Designing a nanobody against an ArsR-type helix-turn-helix protein

The target is an HTH arsR-type domain-containing protein from Pseudomonadota, and the sequence used here may be just one domain of it.

Target sequence: MFFLRSLAEQVRRLEKKVEREKLVLASLPELSLQIVEMVRERGRTTMSEIVQVTGANRNTIKHHLRNLVERGHLGQQGSGRGVWYEMR

Starting nanobody (VHH): QVQLVESGGGSVQAGGSLRLSCAASGKTSSISTVGWFRQAPGKEREGVAALFRSLEVPYYADSVKGRFTVSLDNAKNTVYLQMNSLKPEDTALYYCAAIGRSARDRLDPESYAYWGQGTQVTVSA

Co-folded model of the target and the binder:
Amino acid sequence: MFFLRSLAEQVRRLEKKVEREKLVLASLPELSLQIVEMVRERGRTTMSEIVQVTGANRNTIKHHLRNLVERGHLGQQGSGRGVWYEMR
Amino acid sequence: QVQLVESGGGSVQAGGSLRLSCAASGKTSSISTVGWFRQAPGKEREGVAALFRSLEVPYYADSVKGRFTVSLDNAKNTVYLQMNSLKPEDTALYYCAAIGRSARDRLDPESYAYWGQGTQVTVSA
């Protein structure tokens, strides 16, 4: 048997989760924030697009992307040259 | 050209609350960050809170964490500073400010290009 919560309570819990997530984003480096902004604006992004927009080198971007995926901010999809990133 | 107008200042007793508003007009689509700063008489202007608008990511000075909350009303181009559990040391002239470009230190007043005229907050013991 499971218990259902009221819709109002579920909305309130979601709002608190979103607020906590925003505080976590504040700890990110500037390049990481730029990448997250790109993904939210575009729906998804690739390494090539990030290089083009930010001007940062690929190895630096790889480090930020790995951290963003590991921390749960982004999801990585596809493989090889078809890899792309989206909001998790 | 961006214009910023603060409002909501006033006098309250310690432990009280106030909400400041920063209404932006002009080329507001170019604003990446809105910041709140304060200056007490004889002291340097200091960063209080800031909001990276596109992601609504907040930044706070250690002295106000847990007491102050920054938020955005996109429809009104207005950023709010909710100040709870106010203390006498929060007494100051409060300014809002805006950056057109991203900056590494969103609590550093030297990073900001546009400034409001300020609104006074006075907290009595």

The site is mostly helical. It mixes nonpolar target residues, including L25, A26, L31 and L33, with the polar Q34, the acidic E30, E37 and E41, and the basic K22 and R40. L28 and P29 sit in a loop. Both chains are numbered sequentially, with no antibody numbering scheme.

The starting nanobody leans on CDR2, its second binding loop. F52, S54 and L55 gather around the target's E37, V57 rests on the target's L25 and A26, and E56 forms a salt bridge with its K22. From CDR3, R106 pairs with the target's E30. All structures and outcomes here are computed predictions, and no binding has been measured.

1. The first variant combines S to L at position 32 with S to A at position 102, and it ranks better than the start. In CDR1, S32 has no lasting contact, whereas leucine reaches the target's Q34. In CDR3, S102 only grazes the target's E30, while alanine settles against E30 and L31. The binder's T33 also gains a hydrogen bond to E30, though L55, P58 and Y59 lose some packing. The added nonpolar surface probably helps, but neither substitution can be credited alone. Both are carried forward.

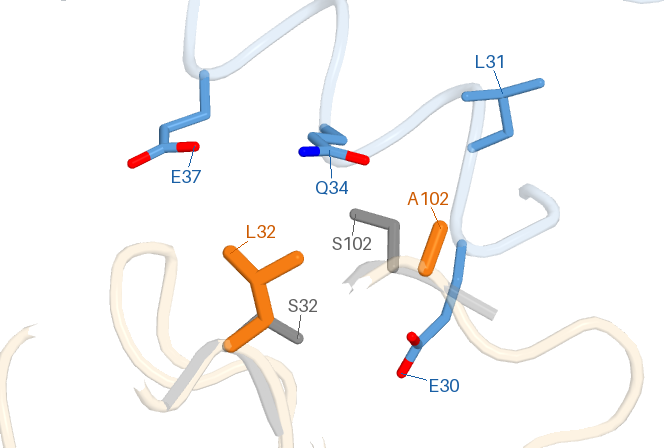
S to L at position 32 and S to A at position 102 near target E30, L31, Q34 and E37, with old side chains in gray, new ones in orange and target residues in blue. The close-ups each come from a single predicted structure, whose polar contacts are dashed; the discussion ignores those that don't recur across predictions.

2. With T to V at position 33, the variant ranks far worse than the best design so far. This CDR1 threonine lies against the target's E30 and hydrogen bonds to it, and with valine the nanobody cannot be placed reliably. Valine is nearly the same shape but has a methyl in place of the hydroxyl, which suggests that the hydrogen bond is what matters.

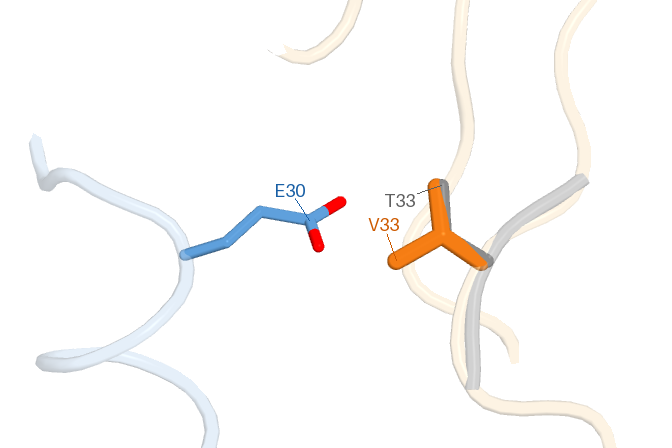
T to V at position 33, overlaid on the earlier pose beside target E30.

3. Changing F to D at position 52 is expected to give a much weaker binder. The CDR2 ring lies across the target's E30, L33 and Q34, and no dependable pose emerges with aspartate. The substitution removes a broad packing surface and brings negative charge toward an acidic helix, and either could be responsible.

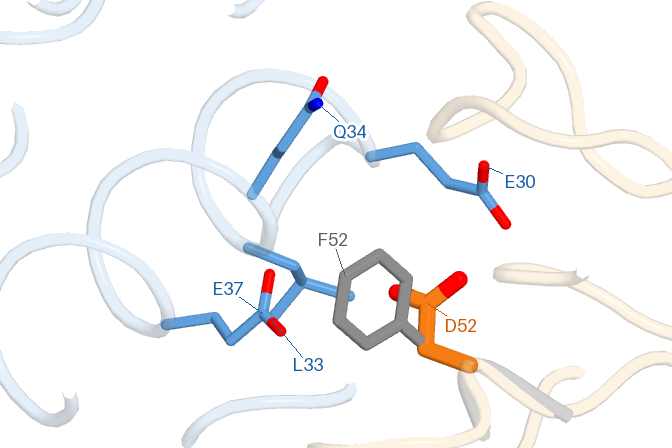
F to D at position 52, overlaid on the earlier pose with target E30, L33, Q34 and E37.

4. Next comes S to R at position 54, which ranks better. Serine in this CDR2 position hydrogen bonds to the target's E37. Arginine still packs against that glutamate and now forms a salt bridge with it, while the binder's E56 adds a backbone hydrogen bond to the target's K22. A positive charge seems well suited to this acidic stretch, and R54 joins the best design so far.

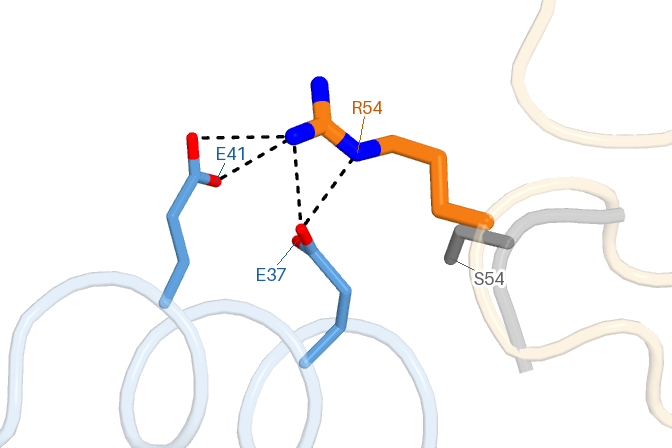
S to R at position 54, with target E37 and E41.

5. The variant with V to W at position 57 ranks far worse. V57, in CDR2, sits on a hydrophobic patch formed by the target's L25, A26 and L33. Tryptophan is hydrophobic too, yet it leaves the pose uncertain, probably because its double ring is too large for the space.

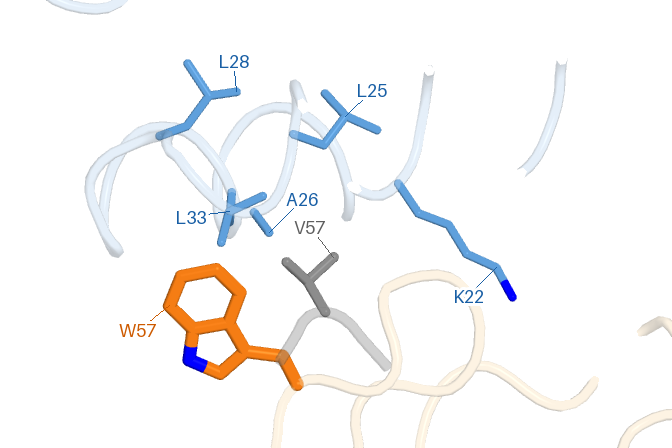
V to W at position 57, with target K22, L25, A26, L28 and L33.

6. A much weaker binder is expected from F to S at position 52. In the best design so far, the ring spans the target's E30, L33, Q34 and E37, and serine yields no convincing complex. Since serine is uncharged, losing the ring appears harmful even without the repulsion that aspartate might add.

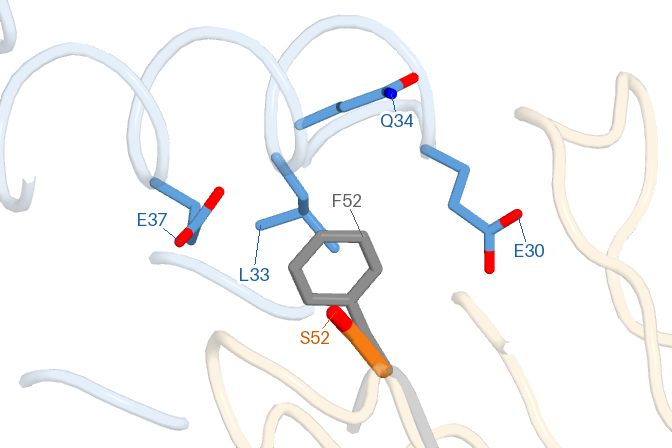
F to S at position 52, overlaid on the earlier pose with target E30, L33, Q34 and E37.

7. Going from V to I at position 57 ranks far worse. Isoleucine touches the same target residues as valine, L25, A26 and L33. Elsewhere, the binder's F52 loses the target's Q34, and R106 gains a salt bridge with the target's E30. The extra carbon may nudge CDR2 out of position, but the contacts do not readily explain so large a drop.

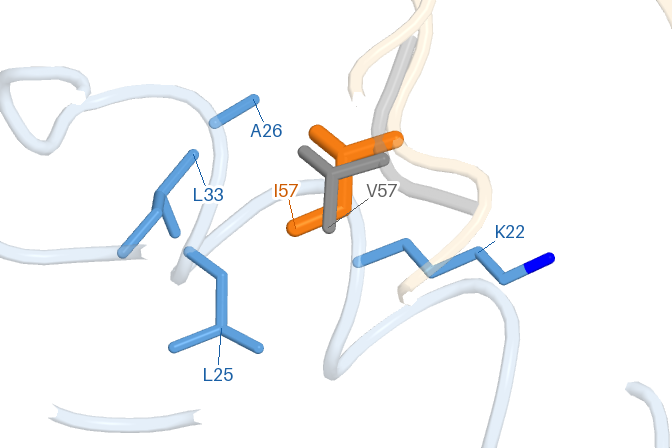
V to I at position 57, with target K22, L25, A26 and L33.

8. This variant pairs L to F at position 32 with F to Y at position 52, and it is expected to be a far weaker binder. Both original residues touch the target's Q34, and with both enlarged there is no reliable pose. Crowding is plausible, as is a cost for burying the tyrosine hydroxyl, but the two substitutions cannot be judged separately.

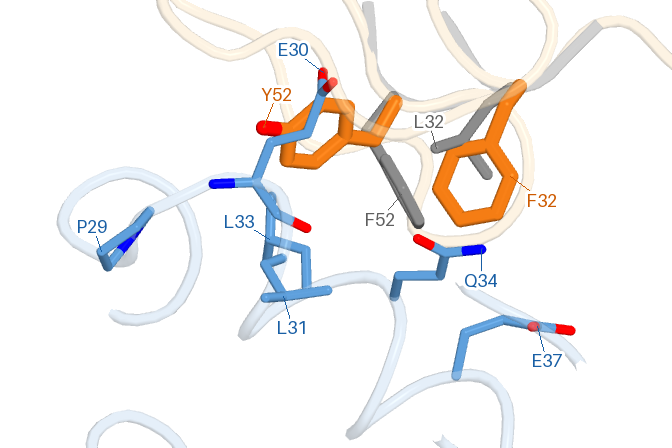
L to F at position 32 and F to Y at position 52, overlaid on the earlier pose near target E30, L33, Q34 and E37.

9. With Y to N at position 59, the ranking is about the same. The CDR2 tyrosine only brushes the target's A26, whereas asparagine hydrogen bonds to its backbone. The binder's L55 and R106 also gain contacts, but T33 and A102 lose packing around the target's E30. The gains and losses may cancel out, and the best design so far keeps Y59.

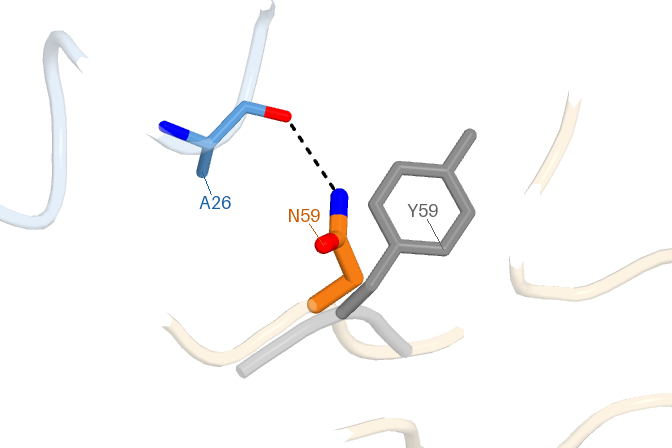
Y to N at position 59, with target A26.

10. The substitution P to R at position 58 ranks far worse. This CDR2 proline makes only glancing contact with the target's K22 and A26. Arginine puts a positive charge close to K22, and the binder's E56 loses its backbone hydrogen bond to that lysine. T33 and F52 lose some packing too, although R106 gains contacts. Charge repulsion is a likely cause, and the loop may also miss proline's stiffness.

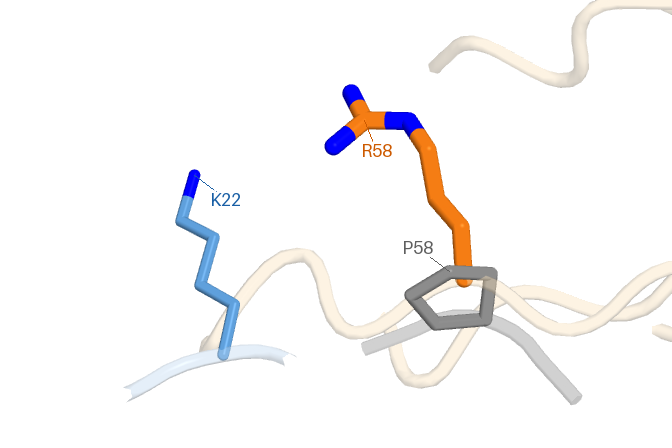
P to R at position 58, with target K22.

11. After Y to V at position 59, the nanobody is expected to be a much weaker binder. Tyrosine's light touch on the target's A26 gives way to no consistent contact, and the pose shifts. The binder's L32 moves from the target's Q34 to E37, and T33 loses its hold on the target's E30. Since asparagine is tolerated here, smaller size alone is an unlikely cause. Valine's branching next to the backbone may disturb the way CDR2 sits.

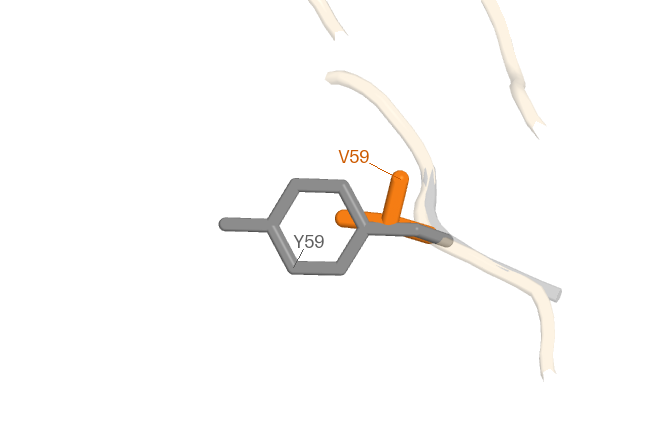
Y to V at position 59, with the old binder laid onto the new pose and no target residue near enough to draw.

12. The variant carrying F to M at position 52 ranks far worse. Where phenylalanine covers the target's E30, L33, Q34 and E37, methionine leaves the complex poorly defined. Hydrophobic character alone is apparently not enough, perhaps because a flexible chain cannot reproduce the flat, rigid face of a ring.

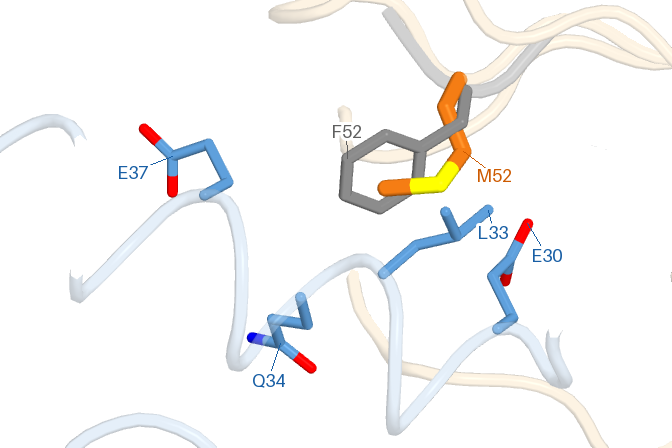
F to M at position 52, overlaid on the earlier pose with target E30, L33, Q34 and E37.

13. Changing R to G at position 106 is expected to make a far weaker binder. In the best design so far, this CDR3 arginine hydrogen bonds to the backbone of the target's L28. Glycine has no side chain to reach that loop, and no trustworthy pose is found. Added flexibility in CDR3 could compound the loss.

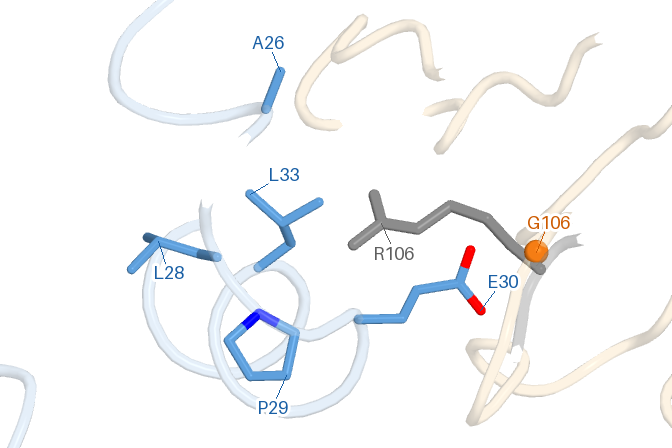
R to G at position 106, overlaid on the earlier pose with target A26, L28, P29, E30 and L33.

14. With F to I at position 52, the design ranks far worse. The ring's contacts from the target's E30 to E37 are replaced by an uncertain placement. Isoleucine is nonpolar but branched and shorter, which adds to the case that this surface favors phenylalanine's shape.

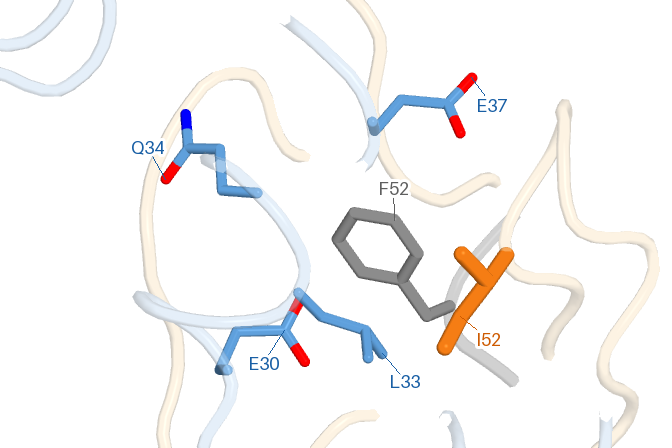
F to I at position 52, with target E30, L33, Q34 and E37.

15. Together, L to F at position 55 and Y to F at position 59 are expected to give a much weaker binder. Beforehand, L55 rests against the target's E37 and Y59 skims its A26. Afterward, the nanobody has no well-defined position. A ring at 55 may fit poorly against the helix, though an effect of removing the tyrosine hydroxyl cannot be excluded.

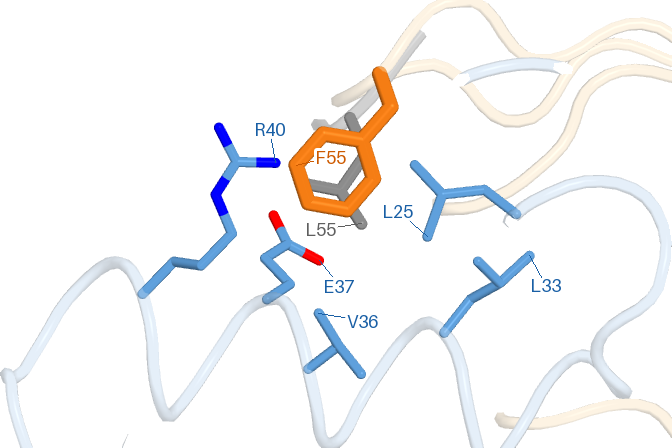
L to F at position 55, with target L25, L33, V36, E37 and R40.

16. On its own, L to W at position 55 ranks far worse. Leucine packs against the target's E37, while tryptophan produces no credible pose. This time the effect belongs to position 55, and it suggests that there is little room for a bulky aromatic group between CDR2 and the helix.

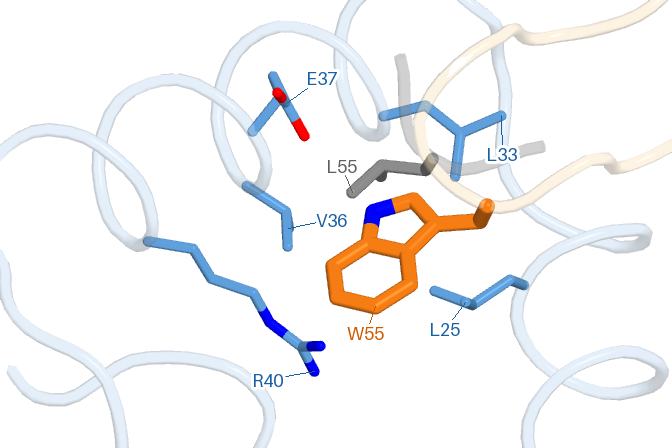
L to W at position 55, with target L25, L33, V36, E37 and R40.

17. Combining V to P at position 57 with R to K at position 106 ranks far worse. V57 covers the target's L25, A26 and L33, R106 bonds to the backbone of its L28, and without them the pose is unreliable. Proline may distort CDR2, and lysine keeps the charge but lacks arginine's reach and hydrogen bonding geometry. Either or both could be at fault.

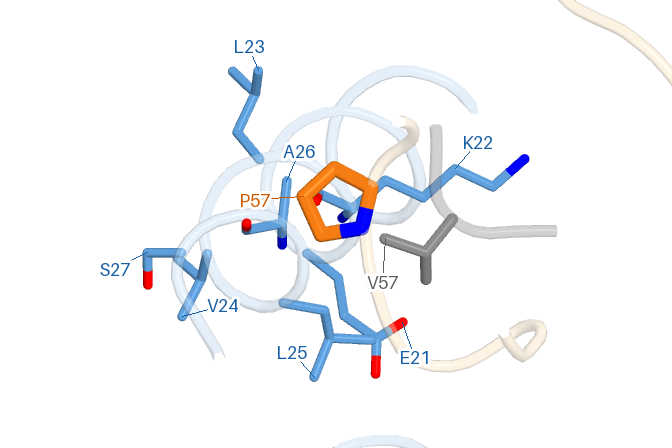
V to P at position 57, overlaid on the earlier pose with target residues E21 through S27.

18. The variant with I to R at position 99 is expected to be a stronger binder. Isoleucine at this CDR3 position has no persistent contact, whereas arginine forms a salt bridge with the target's E30. The binder's L55 also picks up the target's L33, while E56 loses its backbone hydrogen bond to the target's K22. As at position 54, pairing arginine with a glutamate is the likely benefit, and the substitution is kept.

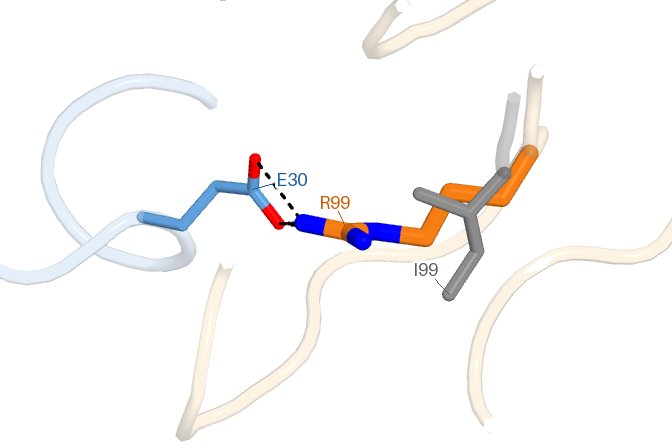
I to R at position 99, with target E30.

The best design overall carries S to L at position 32, S to R at position 54, I to R at position 99 and S to A at position 102. It ranks far better than the start, and its interface is predicted with confidence.

Final sequence: QVQLVESGGGSVQAGGSLRLSCAASGKTSSILTVGWFRQAPGKEREGVAALFRRLEVPYYADSVKGRFTVSLDNAKNTVYLQMNSLKPEDTALYYCAARGRAARDRLDPESYAYWGQGTQVTVSA

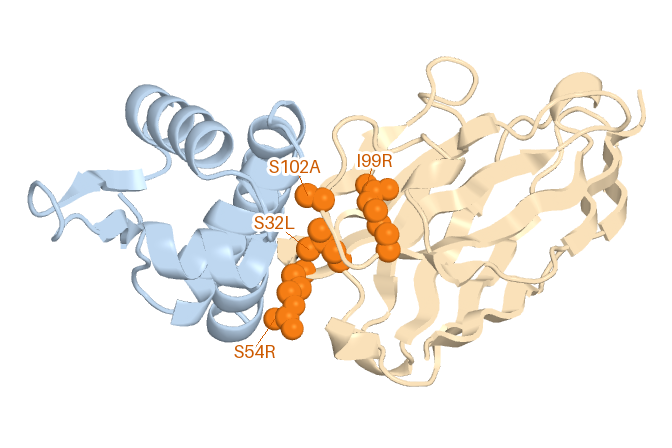
The whole final complex, with the target in pale blue, the binder in pale orange and side chains that differ from the start as orange spheres.

What the predictions favor against this target is a close-fitting nonpolar center with positive charge facing the glutamates. The target's E30 is a focal point, taking a salt bridge from the binder's R99, a hydrogen bond from T33 and a backbone hydrogen bond from A103. Farther along the helix, R54 pairs with the target's E37 and E41. Arginine is also favored at 106, where it reaches the backbone of the target's L28. Near the target's K22 the charge preference appears to reverse, with the acidic E56 supplying the salt bridge.

For packing, the predictions favor phenylalanine at binder position 52 over every alternative tried, along with leucine at 55 and a compact valine at 57. Leucine at 32 and alanine at 102 help when introduced together. The changes to avoid are replacing F52, removing the hydroxyl at 33 or the side chain at 106, adding bulk at 55 or 57, and placing a positive charge at 58 beside the target's K22. Even a lightly engaged position needs care, since 59 accepts asparagine but ranks far worse with valine.